Target: a TonB family protein from bacteria, MRGGLNNRGPAASGGSGKAARSREEIELIFDRNKGRIYSLYACALRDNAELQGKLVLEFTIAPSGEVTMCRVVSSELKDPDLERKIIALVRLFRFDPKDVDSVTTTKPIDFFPA
Starting antibody Fv (VH and VL): VH: QVQLQQSRAELARPGASVKMSCKASGYNFLNHSMQWVKQRPGQALEWIGYILPKEGYTKNNQKFKDKATLTADKSSSTAYMQLSSLTSDDSAVYYCARLLPALDYWGQGTTLTVSS VL: DIVLTQSPAILSVTPGDSVSLSCRASQSIDDELHWYQQRSHESPRLLITYASSLESGIPSRFSGNGSGTDFTLNINSVETEDFGMYFCQQGEAYPFTFGGGTKLEIK

Modelled complex:
Amino acid sequence: MRGGLNNRGPAASGGSGKAARSREEIELIFDRNKGRIYSLYACALRDNAELQGKLVLEFTIAPSGEVTMCRVVSSELKDPDLERKIIALVRLFRFDPKDVDSVTTTKPIDFFPA
Amino acid sequence: QVQLQQSRAELARPGASVKMSCKASGYNFLNHSMQWVKQRPGQALEWIGYILPKEGYTKNNQKFKDKATLTADKSSSTAYMQLSSLTSDDSAVYYCARLLPALDYWGQGTTLTVSS
Amino acid sequence: DIVLTQSPAILSVTPGDSVSLSCRASQSIDDELHWYQQRSHESPRLLITYASSLESGIPSRFSGNGSGTDFTLNINSVETEDFGMYFCQQGEAYPFTFGGGTKLEIK
């Protein structure tokens, strides 16, 4: 059963008329890069074995797929260097170019030693 | 224990300004945004905006950009919201709240009553 | 702005009943939906994040599901302490917005 697939093109609305970039796409790109994110964490753990906690990022994705802004809005990490490296990495992510509005949203990431 | 202690209820006249406070304890104030929310009876809660206390960066809901000014004092771990040019529509309970990853801890609220 | 519509506005039940509260978004917010409880004369309390993740310290009789535009908060076997207001909130886009709430009251 294909529930909800009745020609699911861009939503008709009173706004811009463009489809919004999906959370599913955002999660896919983060998942593809999770090894790079956790490599930064693993390196930081060598200098601080007790490093752990939640991080909430805020970022903007342009229609081009470029990440035009990324910042930390909450963090338990107590490691500003790791946070800066994660921000720099996220700004290098590339989403598919699409005819969608720019979106600003958040992404929580949990860092706990294995 | 994370705790957000807000200032006492305020009574104000139309056209005045008030500044309310939210004192944080039990966590690192500088590493978390402080969010502000308005609650009027019979209306949905409204997100006002947030401040990042470390750098003073703020983001406001456009509806409140000329109404609410968010500041913070790092030395006292206290966030502030100033409401200006008060009208009866500003009568509400105002909450501060922490975001991690949603609004996980809330202050007890500050009631503002604006009456002529 | 993304509008969240909660239904019903009022839900009258007897302790021990199981209930479902609805939150519908005006556009897809995927799983960026959070639930809060507010008892009389109290501040809101976070119950569920990301549609279905139960917050620490929240009883297991609470659960959430949904994605896209349709979301449900379930309370299995309502207890007397559960009466109060319930709000959904979306974190997908700024400004963050809240639903109008569902009042859960004793029948």
């Amino acid at each position: 059963m294909r529930g909800g697939l009745n020609n699911r093109g861009p939503a008709a609305s009173g706004g811009s008329g463009k489809a919004a970039r999906s959370r599913e796409e955002i999660e896919l790109i983060f998942d593809r890069n999770k090894g790079r994110i956790y490599s930064l964490y693993a390196c930081a753990l060598r200098d601080n074995a007790e490093l752990q906690g939640k991080l909430v990022l805020e970022f903007t994705i342009a229609p081009s797929g470029e990440v035009t802004m990324c910042r930390v809005v909450s963090s338990e990490l107590k490691d500003p260097d790791l946070e800066r490296k994660i921000i720099a990495l996220v700004r290098l992510f590339r989403f598919d170019p699409k005819d969608v509005d720019s979106v600003t949203t958040t992404k929580p990431i949990d860092f706990f030693p294995a | 224990q994370v705790q957000l202690q807000q200032s006492r209820a305020e009574l104000a006249r139309p056209g005045a300004s008030v500044k309310m406070s939210c004192k944080a304890s039990g966590y690192n104030f500088l590493n978390h945004s402080m969010q502000w929310v308005k609650q009027r009876p019979g209306q949905a809660l409204e997100w006002i905006g947030y401040i990042l206390p470390k750098e003073g960066y703020t983001k406001n809901n456009q509806k409140f950009k000329d109404k609410a000014t968010l500041t913070a004092d790092k030395s006292s771990s206290t966030a502030y919201m100033q409401l200006s040019s008060l009208t009866s529509d500003d009568s509400a309970v105002y909450y501060c709240a922490r975001l991690l990853p949603a609004l996980d801890y809330w202050g007890q609220g500050t009631t503002l009553t604006v009456s002529s | 702005d993304i509008v969240l519509t909660q239904s019903p506005a009022i839900l009258s039940v007897t302790p021990g009943d199981s209930v479902s509260l609805s939150c519908r978004a005006s556009q897809s917010i995927d799983d960026e939906l959070h639930w809060y409880q507010q008892r009389s004369h109290e501040s809101p309390r976070l119950l569920i994040t990301y549609a279905s993740s139960l917050e620490s310290g929240i009883p297991s009789r609470f659960s959430g599901n949904g994605s896209g535009t349709d979301f449900t908060l379930n309370i299995n076997s309502v207890e007397t302490e559960d009466f109060g207001m319930y709000f959904c909130q979306q974190g997908e886009a700024y400004p963050f917005t809240f639903g109008g709430g569902t009042k859960l009251e004793i029948k």

Nothing here is measured: the structures are modelled, and each effect on binding is a prediction made by scoring those modelled interfaces.

**Step 1: VL S28->H with VL E32->Q**

Q: The starting design is the first reference, and residues are numbered sequentially along each chain. In CDR-L1, S28 has no steady target contact, while E32 forms a salt bridge with target R23 but also sits near the like-charged target E27. If the reference acquires S28->H and E32->Q together, which way does binding move?

A: Upward, most likely. H28 still touches nothing steadily, and Q32 now packs against target R23. A plausible reason is that the neutral side chain no longer repels E27, though the two mutations are not separated. Both carry forward into the reference.

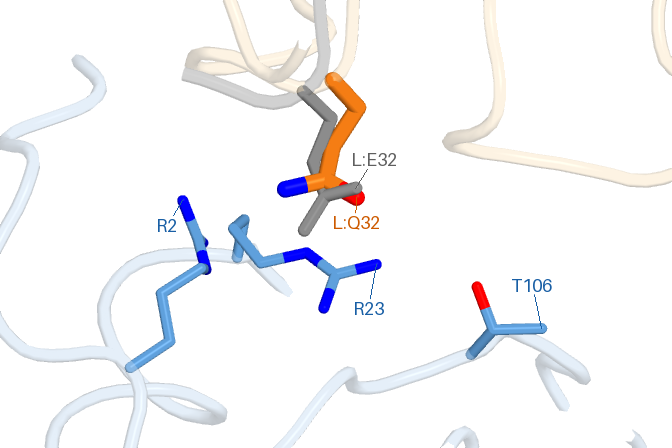
VL E32->Q beside target R2, R23 and T106, with the old side chain gray, the new one orange and the target residues blue. Throughout, dashed lines are the polar contacts of just the one model drawn; the text counts only contacts that most of the models share.

**Step 2: VH S33->F with VH L99->A**

Q: In CDR-H1, S33 pairs backbone to backbone with target V73, its side chain H-bonds to the V73 backbone, and its own backbone H-bonds to target S74. In CDR-H3, the backbone of L99 also H-bonds to S74. How do S33->F and L99->A together affect the favourability of binding?

A: It is predicted to go down, by a large margin. The model finds no dependable placement for this variant, so there are no new contacts to read. F33 cannot make the H-bond that the serine side chain made, which may matter, but the pair does not show which mutation does the damage. The reference stays as it was.

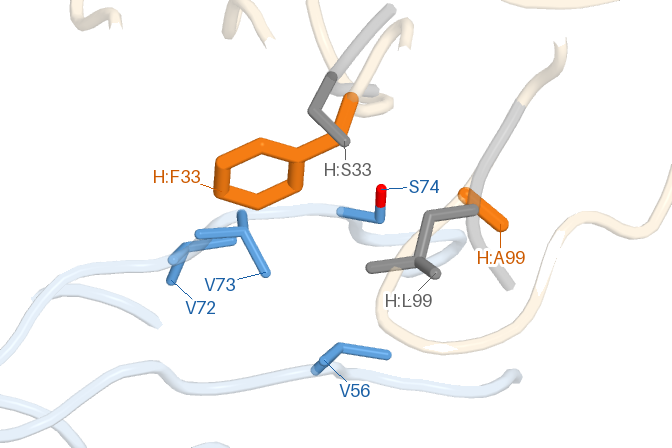
VH S33->F and L99->A laid onto the reference pose, near target V56, V72, V73 and S74.

**Step 3: VH S33->A**

Q: S33 makes the same contacts with target V73 and S74 as in the previous step. If S33->A is the only difference from the reference, does binding remain the same?

A: No, it is predicted to decrease, and by a lot. Again no reliable pose emerges. Alanine is small, so bulk is an unlikely culprit; the likelier loss is the serine hydroxyl and its H-bond to the V73 backbone. The reference keeps S33.

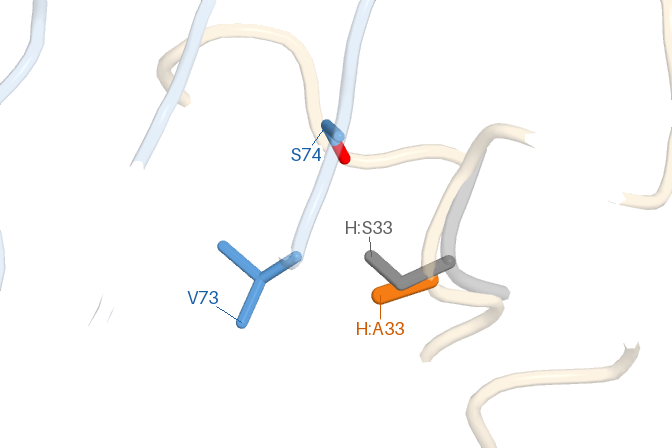
VH S33->A near target V73 and S74.

**Step 4: VL D31->G**

Q: D31 in CDR-L1 has no steady contact with the target. Does D31->G let the binder engage the target more strongly?

A: No, about as strongly, according to the prediction. G31 touches nothing either, but the pose shifts. VH Y50 packs on target E58, VL Q32 H-bonds to the T106 backbone, and VL Y94 pairs with T104 through backbone atoms. In exchange, VH H32 stops packing on S74 and Y94 loses its H-bond to E58. Gains and losses seem to offset each other. The reference keeps D31.

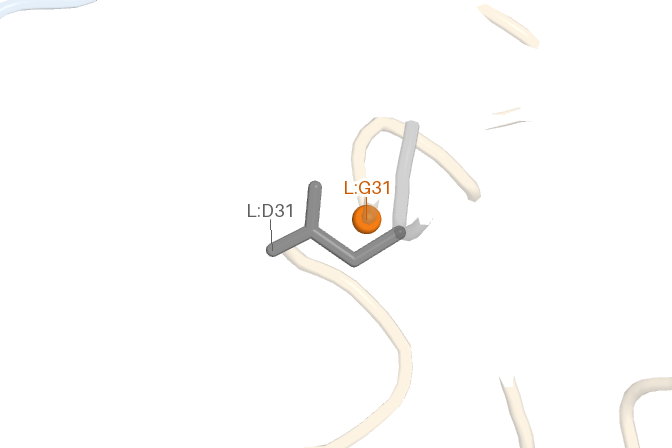
VL D31->G, with the old binder laid onto the new pose and no target residue close enough to be drawn.

**Step 5: VH Y50->R**

Q: Y50 in CDR-H2 H-bonds to target E58. What does Y50->R do to complex formation?

A: It is predicted to leave complex formation about where it was. R50 forms a salt bridge with E58 but lies close to target R71, which is also positive, so attraction and repulsion may roughly cancel. Nearby, VH S33 now packs on V73 but loses its backbone H-bond to S74, while the VL G91 backbone gains an H-bond to T105 and Y94 pairs with the T104 backbone. The reference keeps Y50.

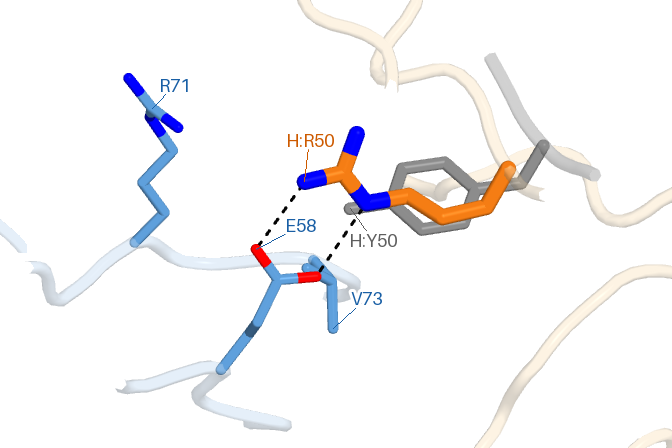
VH Y50->R near target E58, R71 and V73.

**Step 6: VH Y50->R with VH K59->R**

Q: Y50 H-bonds to target E58. K59, also in CDR-H2, forms a salt bridge with E58 and sits near the like-charged R71. Rate Y50->R plus K59->R: helps, hurts, or neutral?

A: Hurts, by prediction. R50 and R59 both form salt bridges with E58, R50 again lies near R71, and R59 also packs on T104. The pose shifts, with VH S33 packing on V73 and L52 on R71. Y50->R alone is about level, so the drop seems to come with K59->R in this pairing. The contacts do not show why. The reference keeps Y50 and K59.

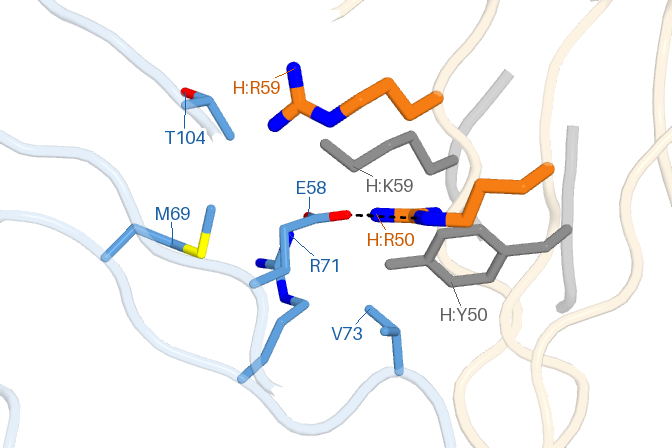
VH Y50->R and K59->R near target E58, M69, R71, V73 and T104.

**Step 7: VH H32->K with VL Y50->W**

Q: H32 in CDR-H1 packs on target S74, and its side chain H-bonds to the S75 backbone. Y50 in CDR-L2 packs on target P108. If the reference takes on H32->K and Y50->W, which direction does binding move?

A: Downward, most likely, and far. K32 keeps both of the histidine's contacts, and W50 packs on K54, P108 and D110. VH P101 moves its packing from P108 to K54. On paper little is lost, so the contacts do not explain the fall, and the two mutations cannot be told apart. Neither is kept.

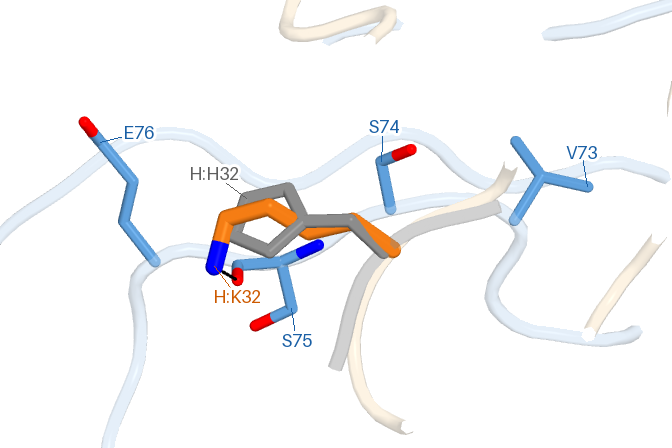
VH H32->K near target V73, S74, S75 and E76.

**Step 8: VL Y50->F**

Q: Y50 in CDR-L2 packs on target P108. How does Y50->F affect the favourability of binding?

A: It is predicted to go down sharply, with no trustworthy pose. Phenylalanine keeps the aromatic ring and lacks only the hydroxyl, yet that hydroxyl has no recorded H-bond to the target. The contacts leave this result unexplained. The reference keeps the tyrosine.

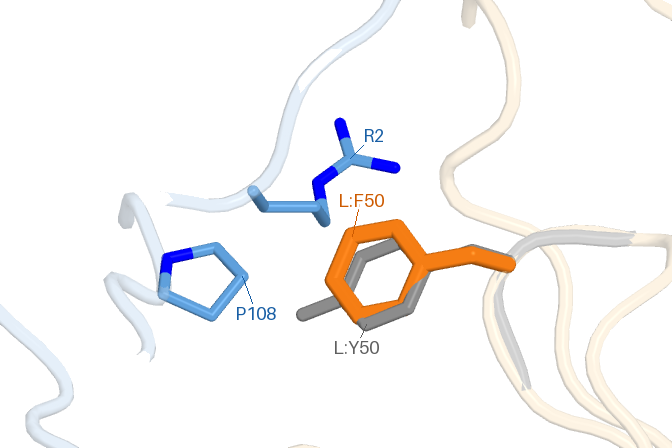
VL Y50->F laid onto the reference pose, near target R2 and P108.

**Step 9: VH Y50->F**

Q: The other Y50, in CDR-H2, H-bonds to target E58. With Y50->F as the only change, does binding remain the same?

A: No, it is predicted to decrease greatly, and the model cannot settle on a pose. Phenylalanine has no polar group to offer the acidic E58. That fits with arginine, which can pair with E58, holding level at this position. The reference keeps Y50.

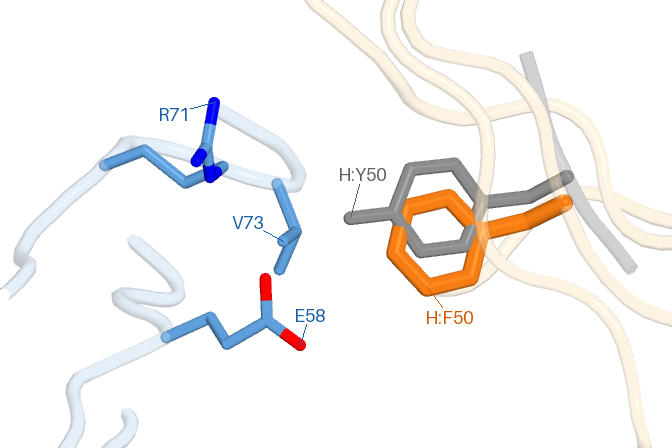
VH Y50->F near target E58, R71 and V73.

**Step 10: VH L100->K**

Q: L100 in CDR-H3 packs on target K54, S74 and E76. Does L100->K let the binder engage the target more strongly?

A: No, far less strongly, by prediction. K100 packs on E76 and forms a salt bridge with it, but the pose shifts. VH H32 loses its packing on S74 and its H-bond to the S75 backbone, and S33 loses its backbone H-bond to S74. One new salt bridge probably does not repay those losses. The reference keeps L100.

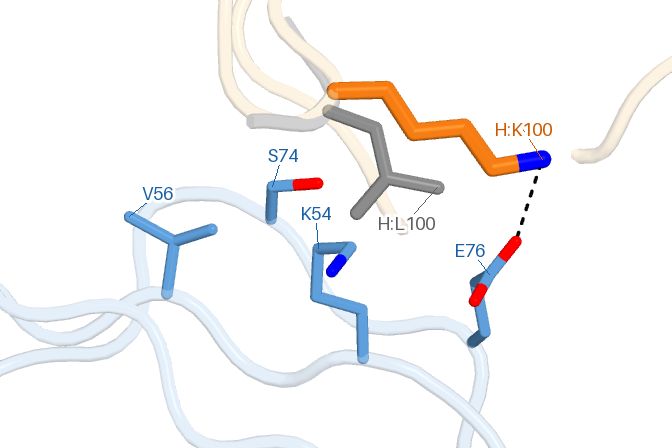
VH L100->K near target K54, V56, S74 and E76.

**Step 11: VH L100->N**

Q: The same L100 packs on target K54, S74 and E76. What does L100->N do to complex formation?

A: Complex formation is predicted to be favoured. N100 H-bonds to S74 and E76, and VH H32 gains an H-bond to S74 in place of its packing there. S33 loses its backbone H-bond to S74, and P101 its packing on P108. A small, neutral, polar side chain probably suits these polar neighbours better than leucine does. N100 joins the reference.

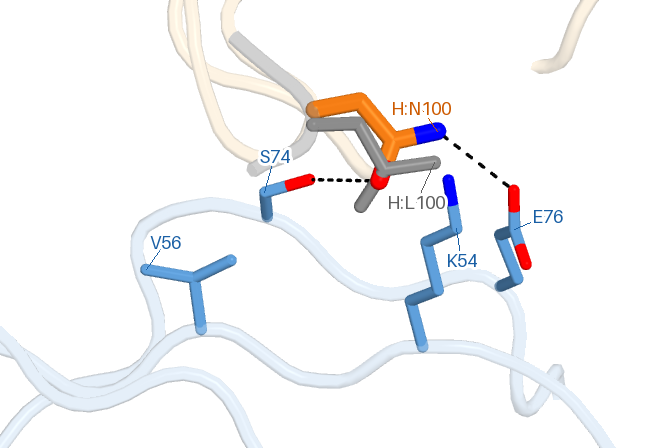
VH L100->N near target K54, V56, S74 and E76.

**Step 12: VH S33->F with VH N100->F**

Q: S33 pairs with the V73 backbone, H-bonds to it through its side chain, and packs on V73. N100 H-bonds to target S74 and E76. Rate S33->F plus N100->F: helps, hurts, or neutral?

A: Hurts, and badly, by prediction. No dependable pose appears. Both mutations replace an H-bonding side chain with one that cannot H-bond, a likely part of the problem, though their shares are unknown. The reference keeps S33 and N100.

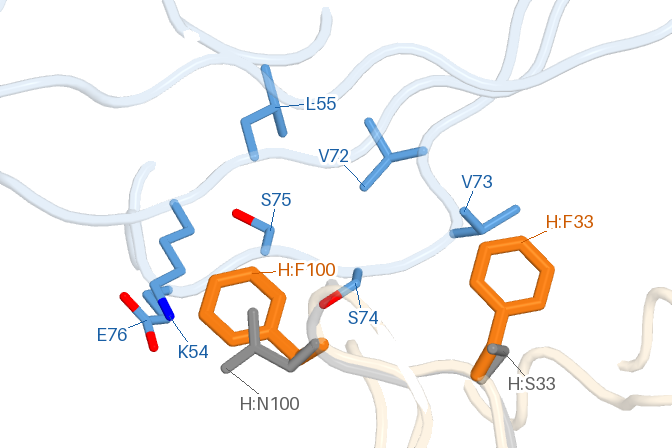
VH S33->F and N100->F laid onto the reference pose, near target K54, L55, V72, V73, S74, S75 and E76.

**Step 13: VH Y57->W**

Q: Y57 in CDR-H2 packs on target R71 and H-bonds to it. If the reference acquires Y57->W, which way does binding move?

A: Probably nowhere; it is predicted to stay about flat. W57 still packs on R71 but loses the H-bond. The larger aromatic surface may make up for it. The reference keeps Y57.

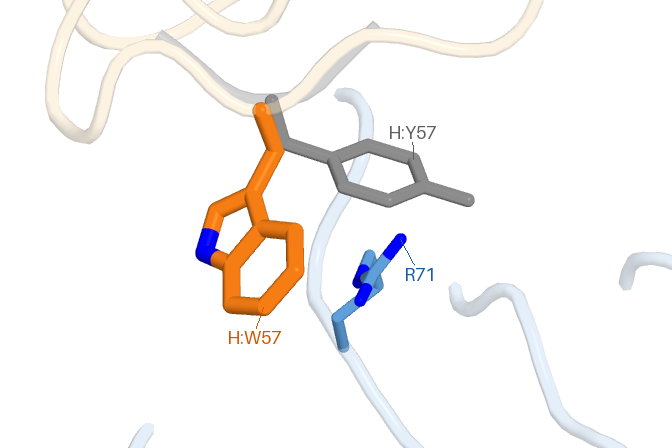
VH Y57->W near target R71.

**Step 14: VH N100->R**

Q: N100 H-bonds to target S74 and E76. How is the favourability of binding affected by N100->R?

A: It is predicted to go down, by a wide margin, with no reliable pose. Arginine is longer and positively charged, and the lysine tried here also fares far worse, so a long basic side chain seems a poor fit. The reference keeps N100.

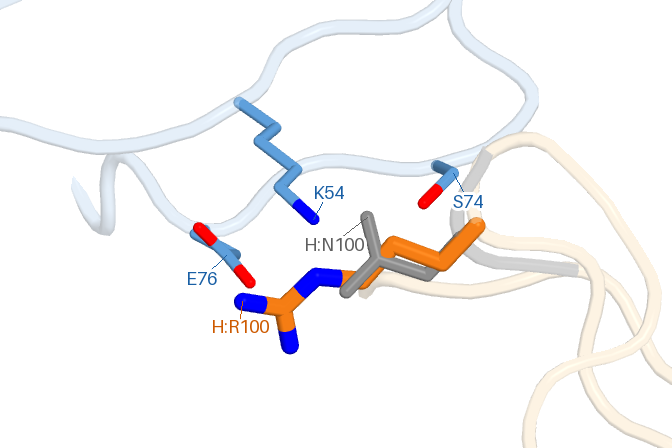
VH N100->R laid onto the reference pose, near target K54, S74 and E76.

**Step 15: VL Q32->Y with VL T49->D**

Q: Q32 in CDR-L1 packs on target R23. T49, in the framework, has no steady target contact. If Q32->Y and T49->D are the only differences from the reference, does binding remain the same?

A: No, it is predicted to increase. Y32 H-bonds to R23, E27 and the T106 backbone, and packs on R23 and P108. D49 touches nothing steadily. VH P101 now packs on K54 and VL E92 on R23, while VL D30 comes near the like-charged E27. Tyrosine offers both an aromatic ring and a hydroxyl, which may suit this mixed patch, but the mutations are not tested apart. Both join the reference.

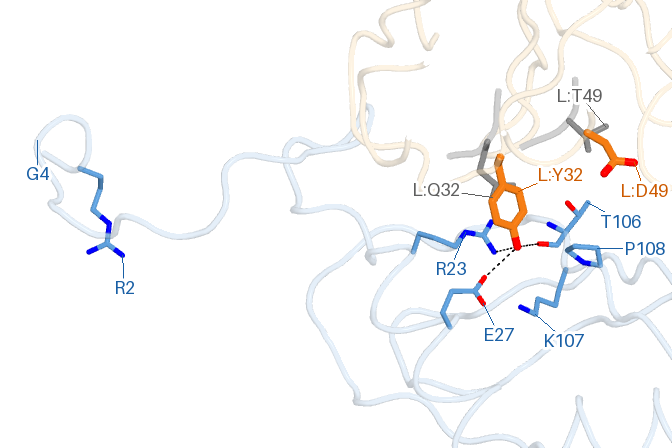
VL Q32->Y and T49->D near target R2, G4, R23, E27, T106, K107 and P108.

**Step 16: VH S33->T with VL Y32->E**

Q: S33 pairs with the V73 backbone and H-bonds to it through its side chain. Y32 makes the contacts with R23, E27, T106 and P108 just described. Do S33->T and Y32->E let the binder engage the target more strongly?

A: No, much less strongly, by prediction. T33 keeps both H-bonds and packs on V73. E32 has only a salt bridge with R23, the pose shifts, and VH L52 stops packing on V73. The visible losses are mostly at position 32, which hints at Y32->E, but the pair leaves this open. The reference is unchanged.

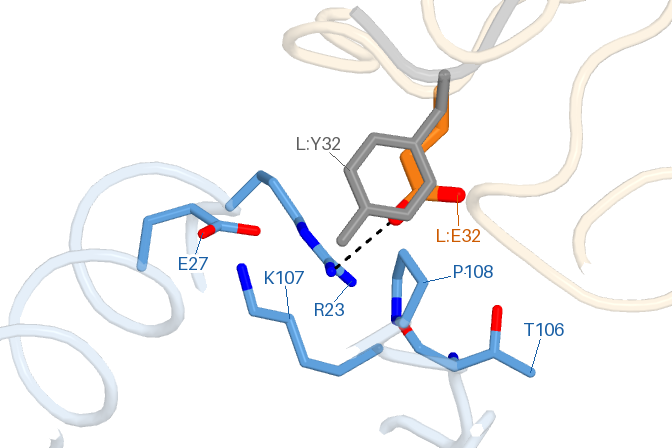
VL Y32->E near target R23, E27, T106, K107 and P108.

**Where the design ends up**

The best design overall is the reference from step 15. It differs from the start by VH L100->N and VL S28->H, E32->Y and T49->D, and is predicted to bind far better.

Final design (VH and VL): VH: QVQLQQSRAELARPGASVKMSCKASGYNFLNHSMQWVKQRPGQALEWIGYILPKEGYTKNNQKFKDKATLTADKSSSTAYMQLSSLTSDDSAVYYCARLNPALDYWGQGTTLTVSS VL: DIVLTQSPAILSVTPGDSVSLSCRASQHIDDYLHWYQQRSHESPRLLIDYASSLESGIPSRFSGNGSGTDFTLNINSVETEDFGMYFCQQGEAYPFTFGGGTKLEIK

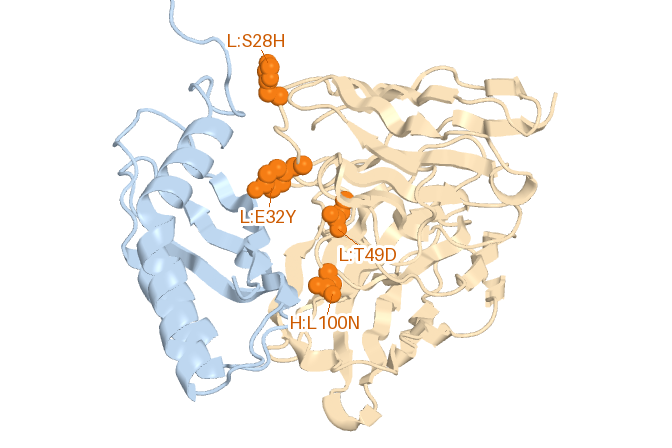
The whole final complex, target pale blue and binder pale orange, with the side chains that differ from the start as orange spheres.

**What this target wants from a binder**

The predictions favor a small, hydroxyl-bearing residue at VH 33, against target V73. Alanine alone fails there, and phenylalanine and threonine appear only in failing pairs. VH 50 needs a polar partner for E58: tyrosine and arginine are level, phenylalanine fails. VH K59 also serves E58, and arginine is a doubtful substitute. VH 57 wants an aromatic over R71, either tyrosine or tryptophan.

At VH 100, beside S74 and E76, short, neutral and polar is best. Leucine is weaker, lysine and arginine are far worse, and phenylalanine fails in a pair. At VL 32, tyrosine looks best for R23, E27, T106 and P108, and glutamate looks poor, though every change there came with another. VL 50 should stay tyrosine over P108, for reasons the contacts do not reveal. VL 31 tolerates glycine, and VL H28 and D49 have no contact that would explain a benefit.

Above all, the predictions advise against giving up H-bonds to the V73 backbone or E58, and against assuming that an added salt bridge will pay for contacts lost around it.